User: The target is a DUF3226 domain-containing protein from Chroococcidiopsis, possibly just one domain of it.

Target sequence: MPARPTQISKPKLLIGEGSEEILFFNALLSQLNITDVQVLEYGGKPGLGRFLKTLPQISGYREITSLGITRDADDSARSAFQSICSGLRNARLPVPNKLGEITTTTPQISILNISKNRTKS

Starting nanobody: QVQLQESGGGLVQAGGSLRLSCTYSGQISSIYAMGWFRQAPGKERETVATILTGSGRTQYADAVKGRFTISRDNAKDTVYLEMNSLKPEDTAVYYCASIRLLANDYISLNWGQGTQVTVSS

Modelled complex:
Amino acid sequence: MPARPTQISKPKLLIGEGSEEILFFNALLSQLNITDVQVLEYGGKPGLGRFLKTLPQISGYREITSLGITRDADDSARSAFQSICSGLRNARLPVPNKLGEITTTTPQISILNISKNRTKS
Amino acid sequence: QVQLQESGGGLVQAGGSLRLSCTYSGQISSIYAMGWFRQAPGKERETVATILTGSGRTQYADAVKGRFTISRDNAKDTVYLEMNSLKPEDTAVYYCASIRLLANDYISLNWGQGTQVTVSS
């Protein structure tokens, strides 16, 4: 079954959990006229580690200047943050100290959440 | 950090109008844009409208263009969504979000709690 190889063609890469995040972020970036960010999915919570280990092998990765990682944090932003940090460490990538912090590496790495103010009533 | 409070949702007949309000406070000087988003039952959250805090430029999803208007009152730290010619398809929880631009030019969102809009046929 033919599949088109993933290719990075923009200087900034944003990765999200699934296809819903891709559609959401592409629509939002378009509305904000932000055109230099490419959005890819890593295939759910269990897929993040594998995706991060294979990411340097994707055509175009060496040219990116920054990598942003998002994850849905339904019940705990800290738990989501720690999970992404574990994936980065296991892939031997730099790890930000907190949400929104940008590493001083190339590429720059940051972790972003899309948590709501309210989780339960 | 930015705190958001939506209001103005409710039940309305098709063809009717509502105005949503979102008051924001806290570190408001860091806000790059404000946005209205919506999520219908069983569907993904989608971008509805955005307004840049600097230029005031607005953008709209195709589905609402011509019917909805986003605006901002700087004196009241409030963003509005005027919704006219409402359709049952507009039924959703509507969320206000503040959009911050990080030093590496990524966006970060901070969400309100949401307000329900129900359009009866």

Where is the site?

Model: It spans a helical face, including target F24, L28, Q31 and L32, and strands bearing K12, V37 and S66. Nanobody framework and CDR2 residues meet the helical face, while CDR3 also reaches the strands. Numbering is sequential along each chain, without an antibody scheme. All structures and outcomes here are computed, and none comes from an experiment.

User: In CDR3, L109 rests against target L28. What does L109->M do?

Model: It is predicted to be advantageous and becomes the best design so far. The pose shifts: M109 keeps L28, adds target I114 and hydrogen-bonds to N113 through its backbone, while framework R45 gains target F24. Methionine's flexibility may allow a closer fit.

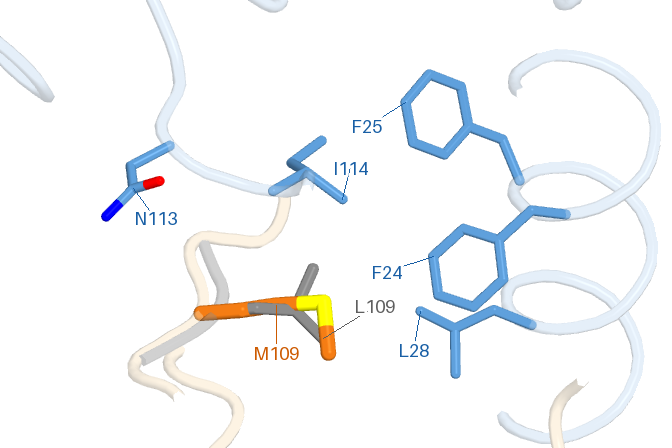
L109->M near target F24, L28, N113 and I114, with the old side chain gray, the new one orange and target residues blue. Each close-up shows one of several predicted models, with close polar atoms joined by dashes; a bond that most other predictions lack is treated as absent in the text.

User: R57 in CDR2 grazes target L32 and N33. How about R57->Y?

Model: That is computed to be unfavorable. Y57 forms a backbone hydrogen bond with target Q31, but in a different pose, which the ring may encourage.

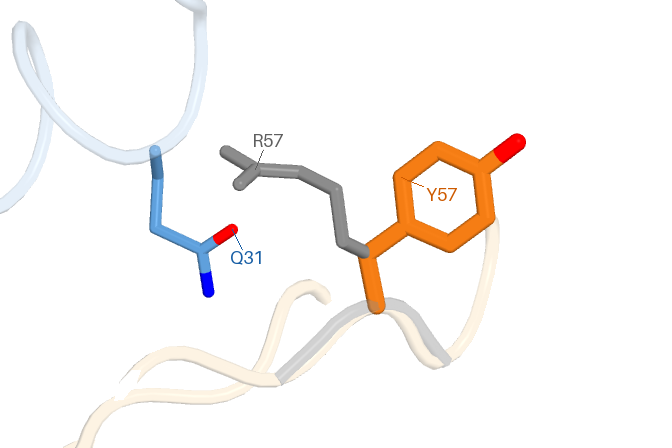
R57->Y near target Q31, with the old binder laid onto the new pose.

User: T50, also in CDR2, hydrogen-bonds to target Q31 and lies against L32. And T50->Q?

Model: Predicted affinity falls sharply, and no reliable pose emerges. Glutamine is probably too long for a spot where compact threonine supplies both polar and nonpolar contact.

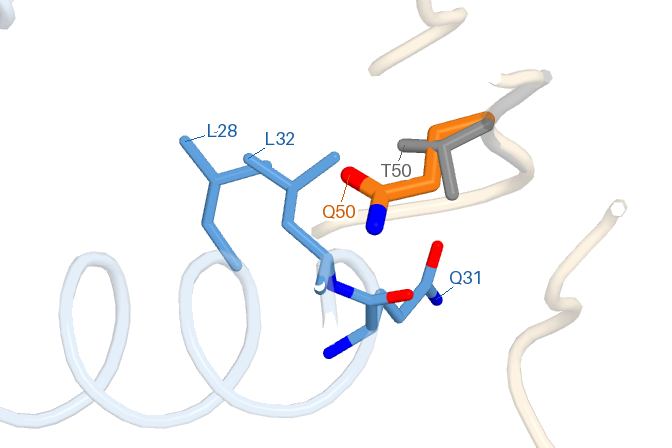
T50->Q near target L28, Q31 and L32, with the variant laid onto the earlier pose.

User: Back at R57, with its light touch on target L32 and N33, what about R57->D?

Model: It is predicted to be tolerated, with no real gain, so R57 stays. The pose changes and D57 makes a backbone hydrogen bond with target Q31. Positive charge seems dispensable here, and since tyrosine makes that bond too, the contacts don't explain their different outcomes.

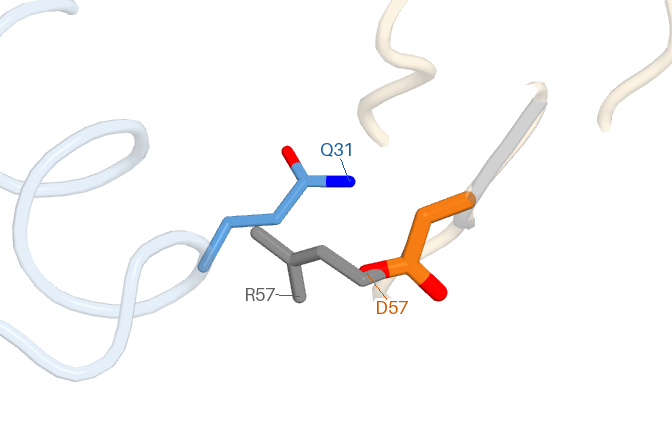
R57->D near target Q31, with the old binder laid onto the new pose.

User: Y32 in CDR1 only brushes target L32. What follows from Y32->W?

Model: The edit is expected to reduce affinity. W32 lies against target L28 and L32, but the nanobody sits differently, so the larger ring may gain contact at the expense of the overall fit.

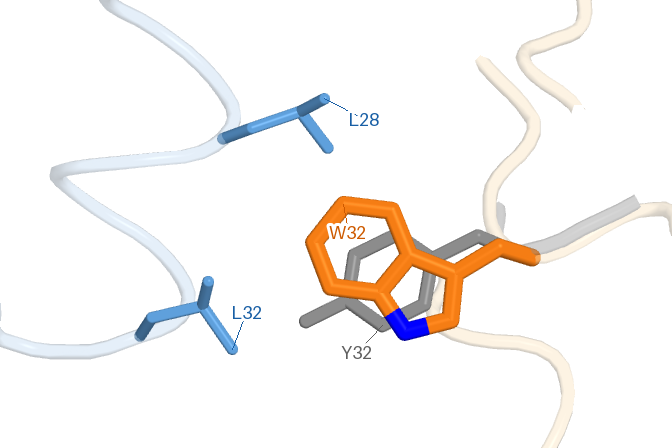
Y32->W near target L28 and L32, with the old binder laid onto the new pose.

User: D105 in CDR3 forms a salt bridge with target K12, though it is near the like-charged D36. What about D105->A?

Model: This is predicted to be damaging. A105 merely skims target K12 and I34. Nanobody N104 loses hydrogen bonds to K12 and S110, and M109 loses one to N113, suggesting that the loop loosens beyond the missing salt bridge.

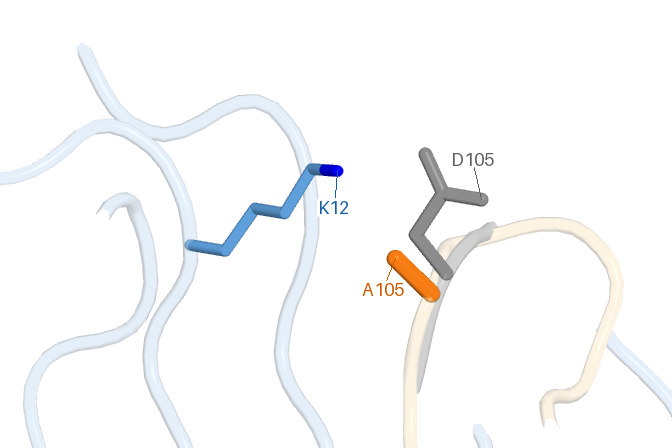
D105->A beside target K12.

User: Take R57->S + I107->E. R57 grazes target L32 and N33, while I107 in CDR3 contacts L28, L32 and I114.

Model: The pair is computed to be strongly unfavorable and yields no dependable pose. Placing a charge among hydrophobic residues is a plausible cause, but this step doesn't separate the edits.

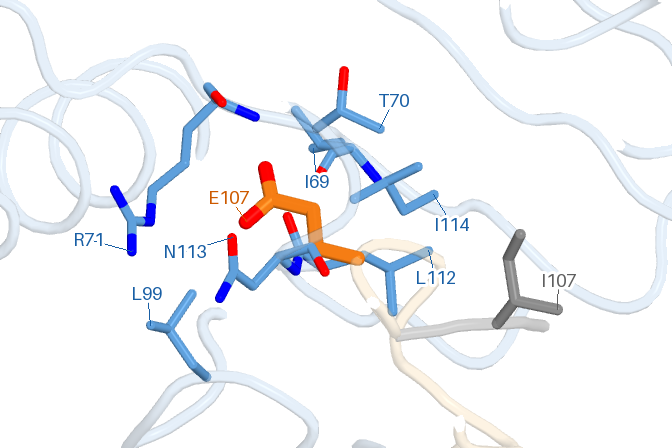
I107->E near target R71, L112, N113 and I114, with the variant laid onto the earlier pose.

User: L52 in CDR2 has only faint contact with target L32. How does L52->V fare?

Model: It is expected to reduce affinity greatly. V52 has no consistent target contact, although framework W111 gains a hydrogen bond to target S115's backbone. So small a contact loss hardly explains the drop; the shorter, beta-branched residue might disturb CDR2.

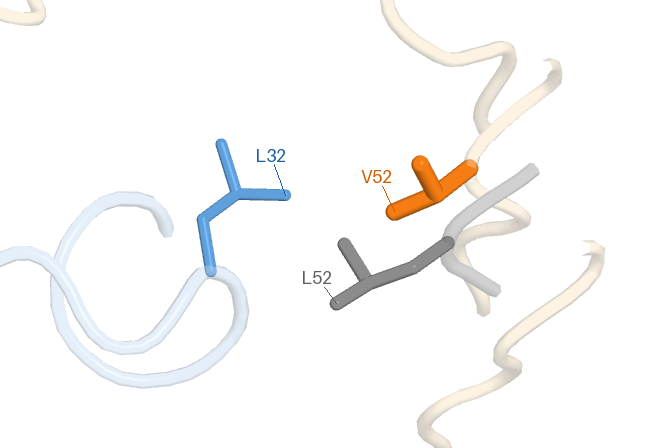
L52->V near target L32.

User: Y106 in CDR3 lies among target K12, L13, V37, S66, L67, G68 and L112, hydrogen-bonding to several backbones. What about Y106->K?

Model: The prediction is unfavorable. The pose changes, leaving K106 just brushing target N113. A charged amine probably suits this largely nonpolar pocket poorly, particularly beside target K12.

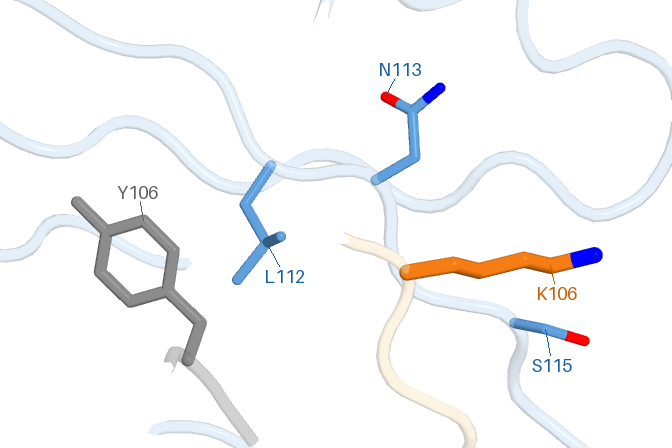
Y106->K near target L112, N113 and S115, with the old binder laid onto the new pose.

User: A103 in CDR3 lightly touches target I102. And A103->T?

Model: Affinity is expected to decline. T103 touches I102 just as lightly, so the contacts offer no explanation.

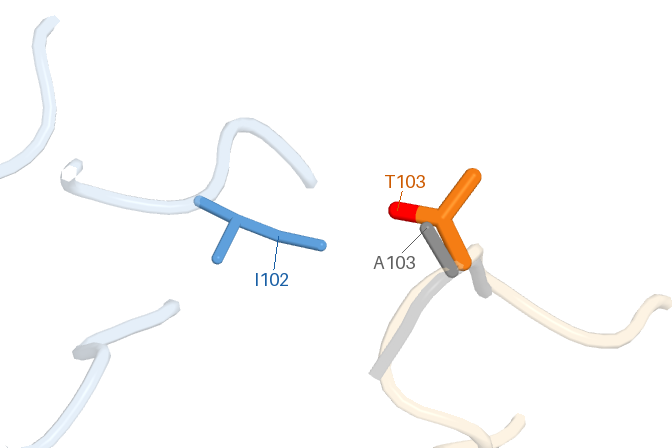
A103->T beside target I102.

User: Returning to L52 and its faint contact with target L32, what does L52->F do?

Model: It is predicted to be tolerated, about level with leucine, which stays. F52 sits more fully against L32. Considering valine too, the position may need a side chain with at least leucine's reach.

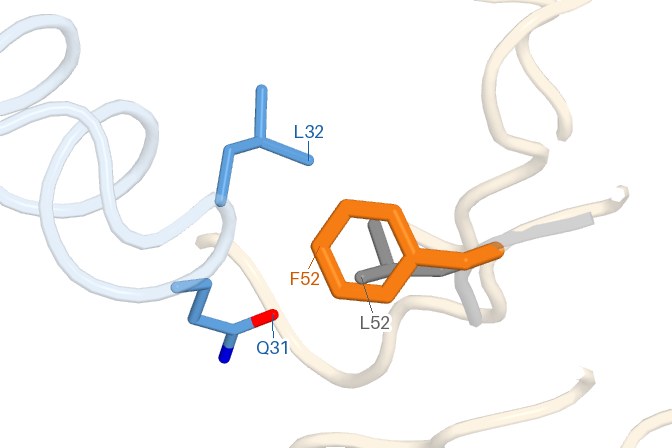
L52->F near target Q31 and L32.

User: I99 in CDR3 leans on target L32. What happens with I99->F?

Model: A large loss of affinity is predicted. F99 meets target F24, F25 and L28 in a different pose. The ring probably cannot fit where isoleucine does.

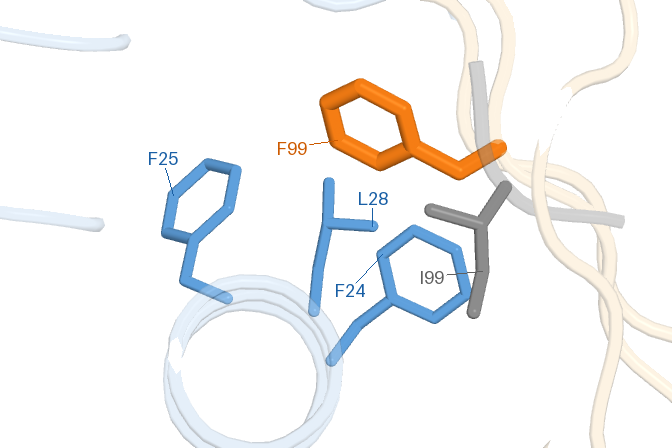
I99->F near target F24, F25 and L28, with the old binder laid onto the new pose.

User: Y106 still occupies the strand pocket around target V37 and L67, with its hydrogen bonds to the backbone. How about Y106->L?

Model: This is computed to be favorable and joins M109 in the best design so far. L106 gives up those bonds but nestles against target V37, S66, L67 and L112. Nanobody N104 swaps a backbone hydrogen bond with K12 for one with S66, and R57 bonds to L32's backbone, while Y95 loses target K116 and I107 loses L32. Given lysine's result, nonpolar fit seems to matter more here than hydrogen bonding.

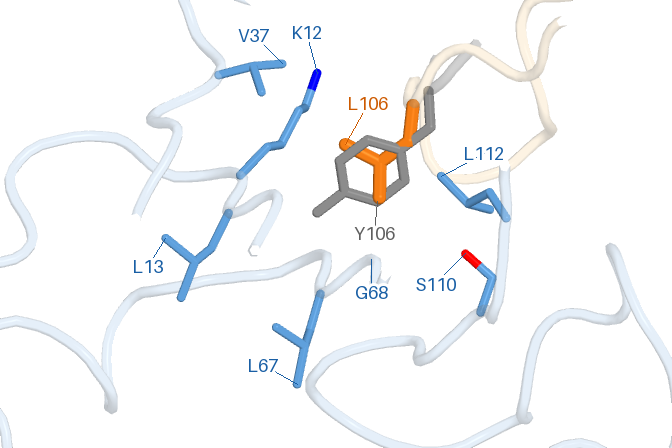
Y106->L among target K12, V37, L67 and L112.

User: Consider D105->G + I107->L. D105 makes its salt bridge with target K12, while I107 now contacts L28 and has a backbone hydrogen bond with N113.

Model: Together they are expected to enhance affinity, and both enter the best design so far. L107 reaches target L28, L29, L32 and I34. G105 only skims K12 and V37, and nanobody R57 loses its bond to L32. Broader hydrophobic contact, perhaps helped by glycine's flexibility, may outweigh the salt bridge, though neither edit can be credited alone.

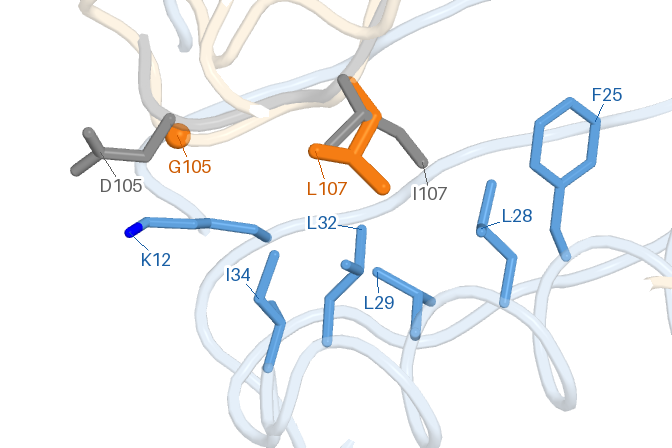
D105->G + I107->L near target K12, L28, L29, L32 and I34.

User: What about M34->I + A103->R? M34 in CDR1 has no lasting target contact, and A103 grazes target I102.

Model: The pair is computed to be neutral and is not carried forward. I34 of the nanobody also stays clear of the target, while R103 lies along target I102, presumably using its aliphatic stem. The individual effects are unresolved.

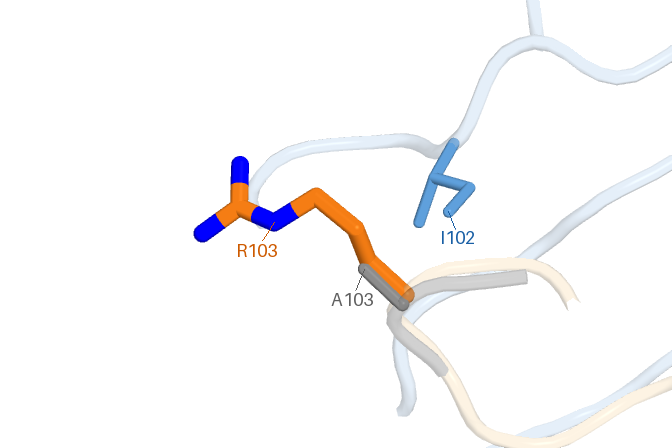
A103->R beside target I102.

User: Which design comes out best overall?

Model: The one with D105->G + Y106->L + I107->L + L109->M, all in CDR3. It is predicted to bind far better than the start, with a confidently modelled interface.

Its sequence: QVQLQESGGGLVQAGGSLRLSCTYSGQISSIYAMGWFRQAPGKERETVATILTGSGRTQYADAVKGRFTISRDNAKDTVYLEMNSLKPEDTAVYYCASIRLLANGLLSMNWGQGTQVTVSS

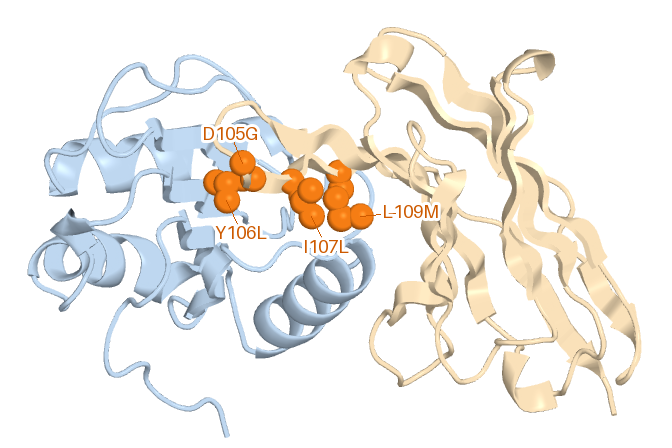
The final complex, with the target pale blue, the binder pale orange and side chains that differ from the start as orange spheres.

User: What does this target want from a binder?

Model: The predictions favor flexible or aliphatic hydrophobic side chains in CDR3. Nanobody L106 fits against target V37, S66 and L67, L107 covers L28, L29, L32 and I34, and M109 lies against F24, L28 and N113. Nanobody I99 meets target L32, while framework F37, R45 and W111 gather around target F24.

The favored polar anchors are small: nanobody T50 bonds to target Q31, and N104 to S66 and S110. Glycine at nanobody 105 is favored in the company of L106 and L107, whereas alanine in the earlier loop is unfavorable. Nanobody 52 accepts leucine or phenylalanine.

On the nanobody, the predictions argue against larger residues like Q50, F99 and W32, against V52, Y57 and T103, and against lysine at 106 and probably glutamate at 107. Added contact often brings no predicted benefit when it displaces the pose.